The target is ferrous iron transport protein A from Clostridia, possibly a single domain of it.

Target sequence: MYDLWGVGVGLSARIKTHDNSPENAAMRRRLMDIGFTEGAEIECVLAAPGGGIKAYLVRGSVIALREGDARLIKTGEAYAK

Starting binder: LLEAILARAREEAAARGFDPESVRPIDFSDGAPIVGVSVPKSPRRRERAVAFFDAETGELLSFLTFVLRR

In silico complex, binder last:
Amino acid sequence: MYDLWGVGVGLSARIKTHDNSPENAAMRRRLMDIGFTEGAEIECVLAAPGGGIKAYLVRGSVIALREGDARLIKTGEAYAK
Amino acid sequence: LLEAILARAREEAAARGFDPESVRPIDFSDGAPIVGVSVPKSPRRRERAVAFFDAETGELLSFLTFVLRR
């Protein structure tokens, strides 16, 4: 299983599902509202120095996620566009 | 706070030739120790930038660029 954190800078992946743990329900809802929905194509465009945060292109907007939040988003295999 | 970081981001964008009026917050994670802001470049280039700031001190940590796909 792949997740969004595993998508390297310059690569893309399509969202398959989200972690369904009850403790993450609020974050999951917020991510879906932004556009991290099943079938969406997400590109990792930058990684912050020091690690722990990556920036992703979602529907033409850039969103930064911490590692823990990005790992909640499950994806297919990363690919180059 | 965030307002101070945005003001600093506008200064940093202008110093690098980006449009300071285009600065927008992009950090979604609540309570994150880092704030990201988006900075588009001139209309004639597809280059954009992200600046990361320490959320507590307001210090610029990095200013990174990337190119939009066609």

Every structure and binding outcome here comes from computed models of the complex, not from measurement.

## Step 1: positions 27, 28, 33

Should the binder take D to E at position 27, F to M at 28 and P to D at 33, predicted recognition of the target stays about the same. E27 and D33 form salt bridges with target R30 and R66, respectively, but M28 gives up F28's hydrophobic patch, including target M27, L31 and I34. Gains and losses may cancel, and the start remains the running best.

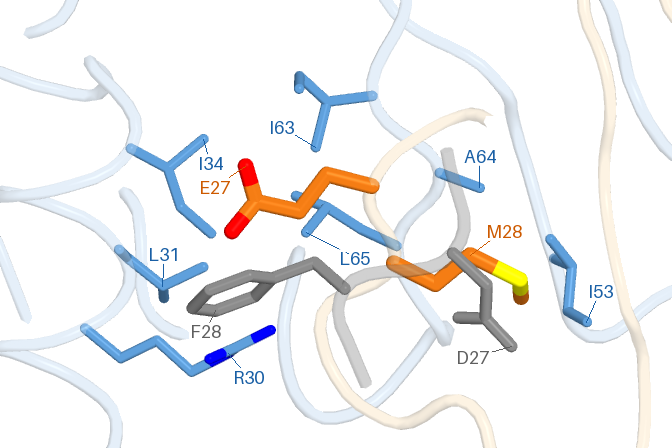
F to M at 28 and D to E at 27 near target R30 and I34, with old side chains gray, new ones orange and target residues blue. Dashes in these pictures mark polar contacts in a single prediction; the text goes by what most predictions agree on, which may be fewer bonds.

## Step 2: positions 27, 28, 64

The predicted outcome of D to E at position 27, F to M at 28 and L to Q at 64 is improved engagement. E27 again pairs with target R30, and backbone bonding to target A64 passes from binder I26 to E27 and S29. Q64 still touches target L46 and adds a hydrogen bond to the A47 backbone. That bond may explain the advantage over step 1, though position 33 also differs. All three swaps are kept.

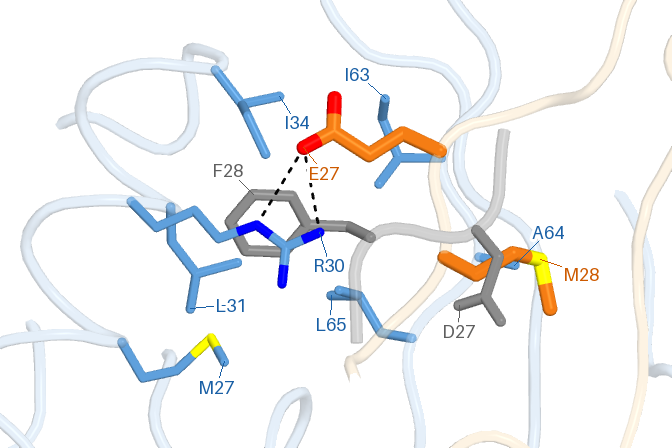
F to M at 28 and D to E at 27, with target R30, I63 and A64.

## Step 3: positions 21, 30

The mutant with E to D at position 21 and D to P at 30 is expected to bind more avidly than the running best. Position 21 makes no lasting contact. P30 trades a salt bridge to target R30 for packing against target M27 and R30, and its ring may also steady the loop. Both swaps carry forward.

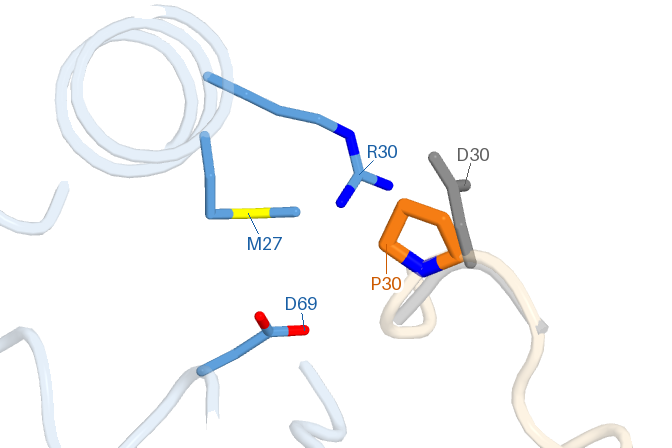
D to P at 30, with target M27, R30 and D69.

## Step 4: positions 28, 30, 64

Should M to F at position 28, P to D at 30 and Q to E at 64 be made, predicted recognition deteriorates sharply. Proline's packing disappears, as do the loop's backbone bonds to target A64. E64 loses the bond to target A47, plausibly because glutamate lacks glutamine's hydrogen-bond donor. The swaps are dropped.

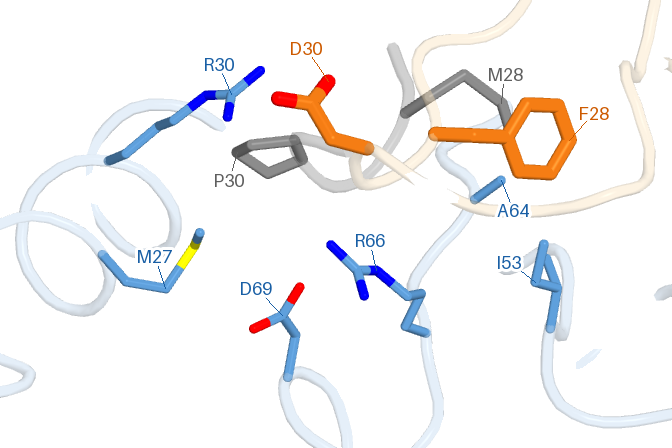
M to F at 28 and P to D at 30, with target M27, R30 and A64.

## Step 5: positions 29, 52, 66

The computed outcome of S to N at position 29, F to L at 52 and F to W at 66 is a large loss. In the running best, which stands, S29 hydrogen-bonds to target R66 and D69, while F52 meets target A48 and F66 meets target V45. The mutant cannot be placed reliably, so the cause is unclear.

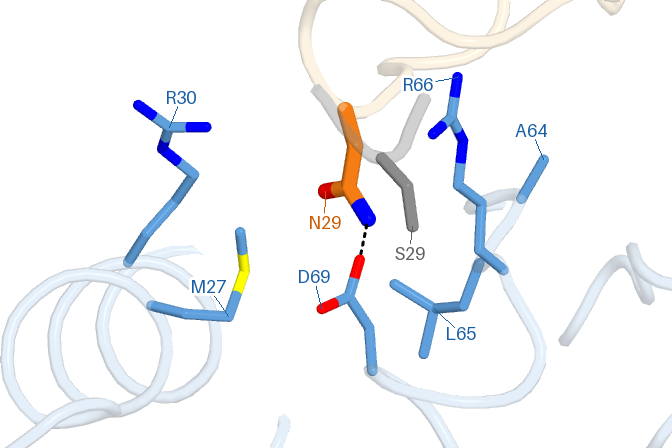
S to N at 29, with target A64, R66 and D69.

## Step 6: positions 3, 18, 34, 69

With E to P at position 3, F to W at 18, I to L at 34 and R to P at 69, the mutant is predicted to bind more avidly. Positions 3 and 18 lack steady contacts, and L34 keeps touching target I53. P69 exchanges contact with target E43 for L57, a reasonable partner for a nonpolar ring. No swap is isolated, and all four are kept.

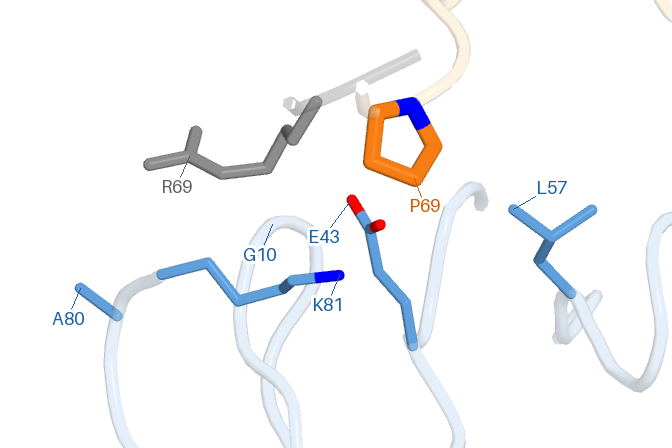
R to P at 69, with target E43 and L57.

## Step 7: positions 26, 34, 66

Should I to V at position 26, L to R at 34 and F to W at 66 be made, modelled recognition falls steeply. V26 and W66 retain the old partners, and binder R34 even adds a bond to the target P49 backbone. The contacts do not explain the loss, though charge beside hydrophobic target I53 may be costly. None is kept.

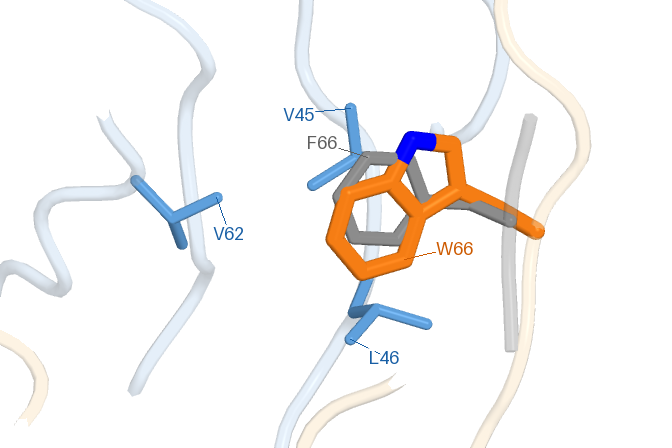
F to W at 66, with target V45, L46 and V62.

## Step 8: positions 33, 61

The outcome of P to W at position 33 and L to I at 61 is a large predicted loss of engagement. W33 abandons proline's contact with target I53, whereas I61 still meets target P49. Proline's fit or stiffness may matter here. The running best is unchanged.

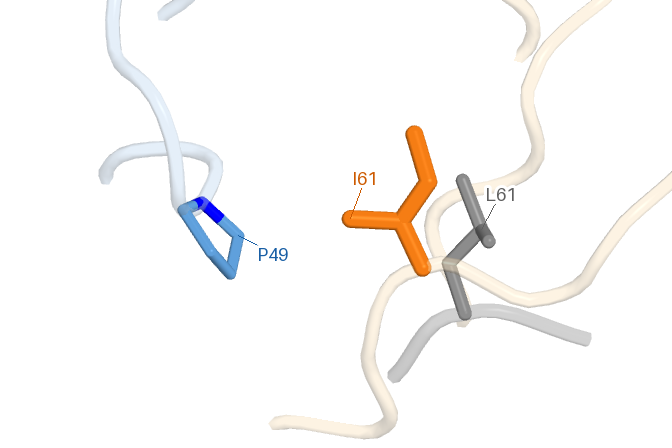
L to I at 61, beside target P49.

## Step 9: positions 26, 30, 34

The mutant with I to V at position 26, P to L at 30 and L to I at 34 is expected to bind less avidly. V26 and binder I34 preserve contact with target V62 and I53. L30 loses the packing against target M27 and R30, suggesting that hydrophobicity cannot replace proline's shape. The swaps are discarded.

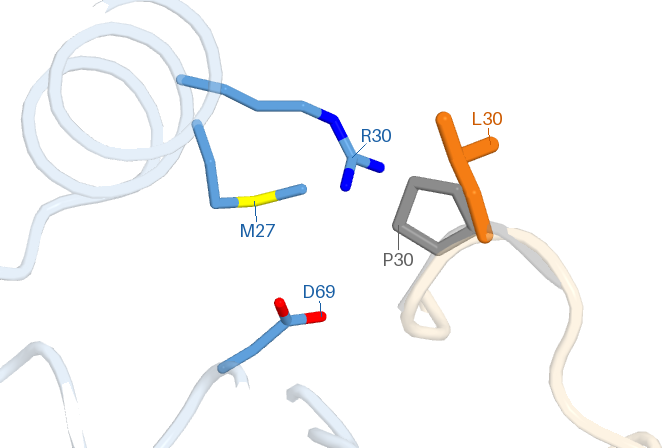
P to L at 30, with target M27 and R30.

## Step 10: positions 27, 30, 34

Should E to L at position 27, P to H at 30 and L to K at 34 be made, predicted recognition worsens greatly. L27 keeps its packing but cannot form the salt bridge to target R30, and H30 loses proline's packing. K34 gains a bond to the target P49 backbone, apparently too little compensation. Nothing carries forward.

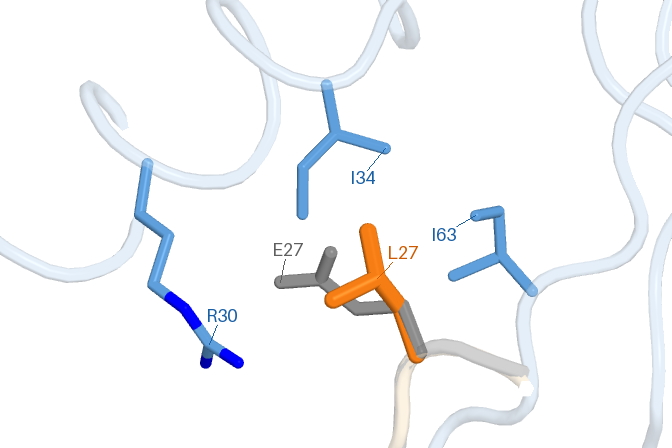
E to L at 27, with target R30, I34 and I63.

## Step 11: positions 27, 28, 30

The modelled outcome of E to V at position 27, M to W at 28 and P to Q at 30 is a large loss. W28 takes over E27's contacts with target I34, I63 and A64, suggesting a shifted loop. The salt bridge, proline's packing and binder S29's backbone bond to target A64 all go. The running best stands.

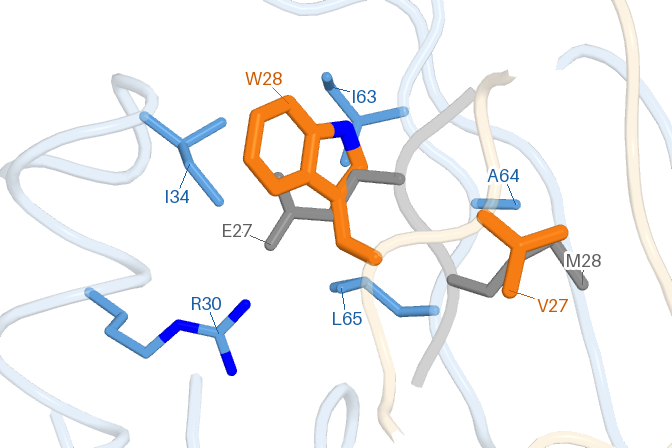
E to V at 27 and M to W at 28 near target I34, I63 and A64, with the old binder overlaid on the new pose.

## Step 12: positions 28, 29, 33, 52

With M to W at position 28, S to Q at 29, P to S at 33 and F to V at 52, the mutant is predicted to bind far less avidly. The replaced residues touch target A64, D69, I53 and A48, respectively, but no trustworthy model shows what their successors do. All four swaps are dropped.

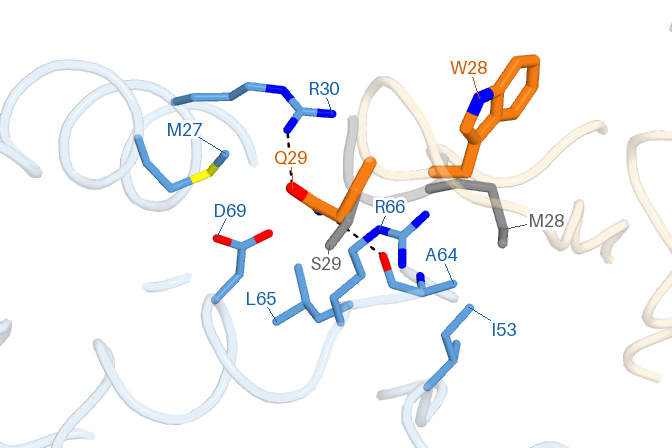
S to Q at 29 and M to W at 28, with target R30, A64 and D69.

## Step 13: positions 27, 34, 64

Should E to D at position 27, L to A at 34 and Q to D at 64 be made, computed recognition deteriorates sharply. D27 keeps its charge yet loses the bridge to target R30, A34 only grazes target I53, and D64 loses the bond to target A47. Each side chain is shorter, so reach probably matters. None is retained.

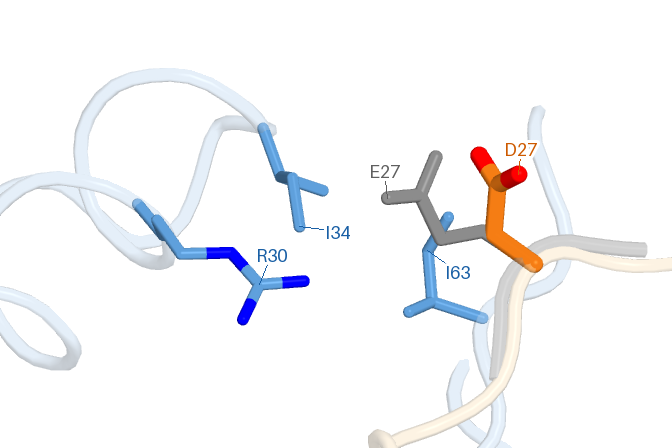
E to D at 27, with target R30, I34 and I63.

## Step 14: positions 31, 64, 65

The predicted outcome of G to E at position 31, Q to F at 64 and T to M at 65 is much poorer engagement. Phenylalanine cannot reproduce Q64's hydrogen bond to target A47, and losing glycine may strain the loop, but the mutant's placement is too uncertain to check either idea. The swaps are set aside.

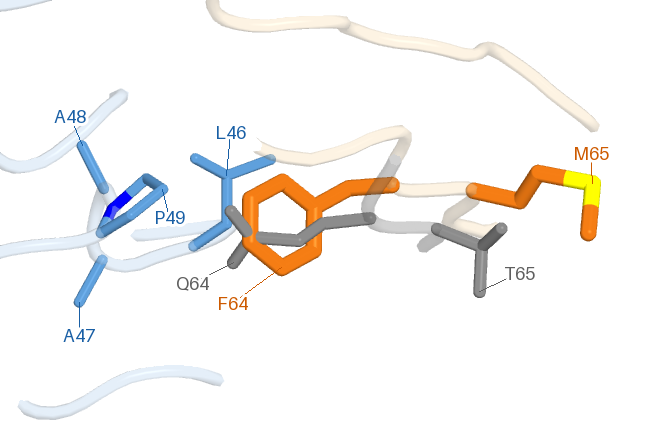
Q to F at 64 and T to M at 65, with target L46 and A47.

## Step 15: positions 35, 47, 52

The mutant with V to A at position 35, E to D at 47 and F to W at 52 is expected to bind more avidly. W52 keeps target A48 and P49 and extends its larger ring to target A55 and A64. This added cover is a plausible cause, since the other positions make no steady contact, but it is not tested alone. All three swaps join the running best.

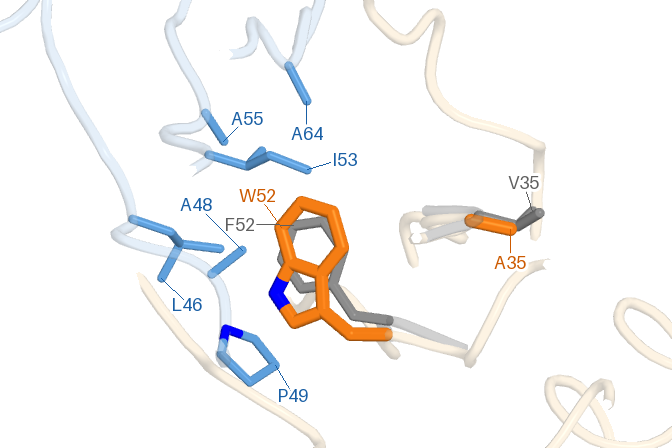
F to W at 52 and V to A at 35, with target A48, P49, A55 and A64.

## Step 16: positions 32, 33

Should A to S at position 32 and P to D at 33 be made, predicted recognition continues essentially unaltered. Packing against target R66 and I53 fades to glancing contact, so this stretch seems to tolerate small polar residues. The running best stays as it is.

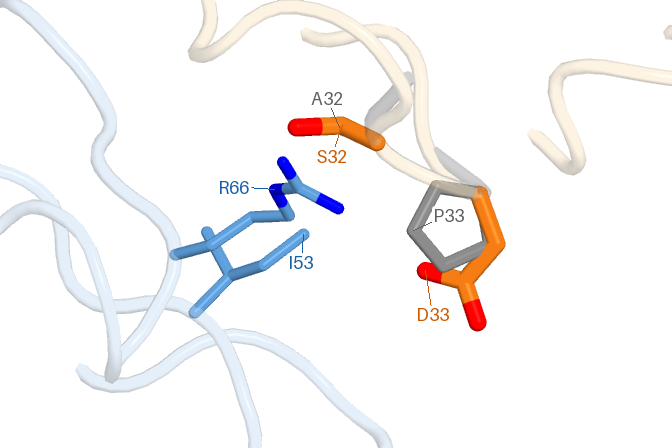
A to S at 32 and P to D at 33, with target I53 and R66.

## Step 17: positions 15, 26, 34, 69

The outcome of A to K at position 15, I to L at 26, L to A at 34 and P to R at 69 is a large predicted loss. K15 has no steady partner and L26 keeps target V62, but A34 scarcely reaches target I53 and R69 leaves target L57. Binder E27's salt bridge and W52's added contacts also vanish, suggesting a wider shift. None is kept.

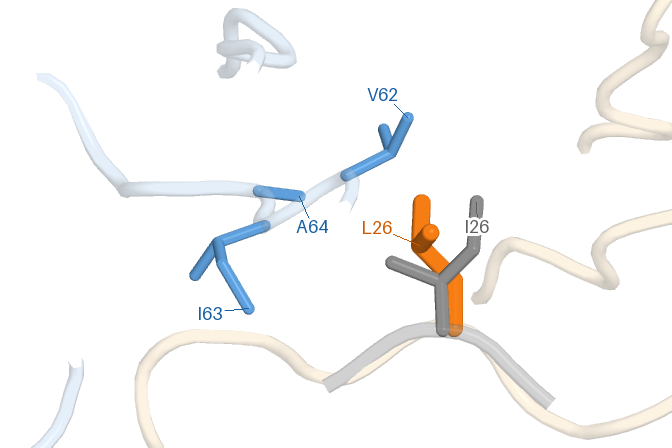
I to L at 26, with target V62, I63 and A64.

## Step 18: positions 27, 66

With E to Q at position 27 and F to L at 66, the mutant is predicted to bind far less avidly. Neutral Q27 packs like glutamate but forms no salt bridge with target R30, and the smaller L66 loses target V62. Binder W52 also slips off target A55 and A64. Either swap could be responsible, and both are dropped.

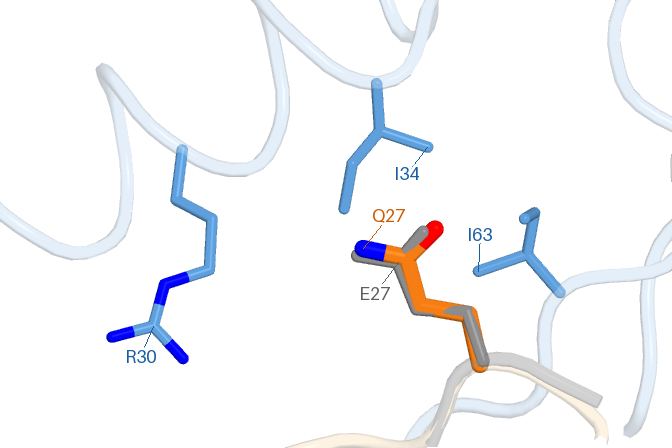
E to Q at 27, with target R30, I34 and I63.

## Step 19: positions 24, 29, 32, 34

Should R to Q at position 24, S to A at 29, A to S at 32 and L to K at 34 be made, modelled recognition declines steeply. Q24 loses only a faint contact, and S32 is tolerated in step 16. Likelier causes are A29, which loses serine's bonds to target A64, R66 and D69, and K34, which puts charge beside target I53. The swaps are discarded.

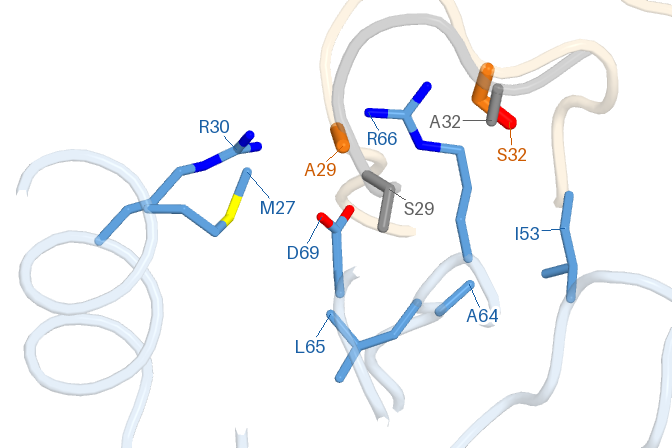
S to A at 29 and A to S at 32, with target A64, R66 and D69.

## The overall best

The design from step 15 also carries the swaps of steps 2, 3 and 6. It is predicted to bind far better than the start, with a confidently modelled interface.

Final binder: LLPAILARAREEAAARGWDPDSVRPIEMSPGAPLAGVSVPKSPRRRDRAVAWFDAETGELLSFQTFVLPR

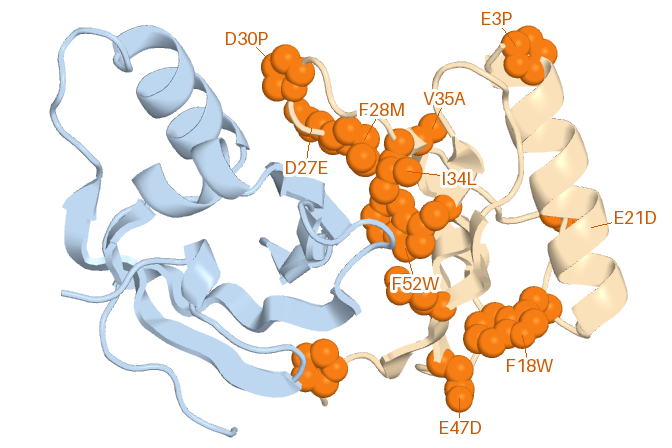
The final complex, with the target pale blue, the binder pale orange and side chains that differ from the start as orange spheres.

## What this target wants

The predictions favor a binder loop that pairs its backbone with target A64. Within it, they favor glutamate at 27 for the length and charge to reach target R30, serine at 29 to bond with target R66 and D69, and proline at 30 against target M27 and R30.

On the binder's strands, they favor leucine at 34 against target I53, tryptophan at 52 across target A48, P49, A55 and A64, glutamine at 64 for the target A47 backbone, and phenylalanine at 66 over target V45, L46 and V62. Binder I26 adds hydrophobic contact with target V62, as L68 and P69 do with target L57.

Because the swaps come in groups, each preference is an inference. The predictions weigh against shortening or neutralizing E27, replacing S29 or P30, putting a positive or tiny side chain at 34, and removing the hydrogen-bond donor at 64.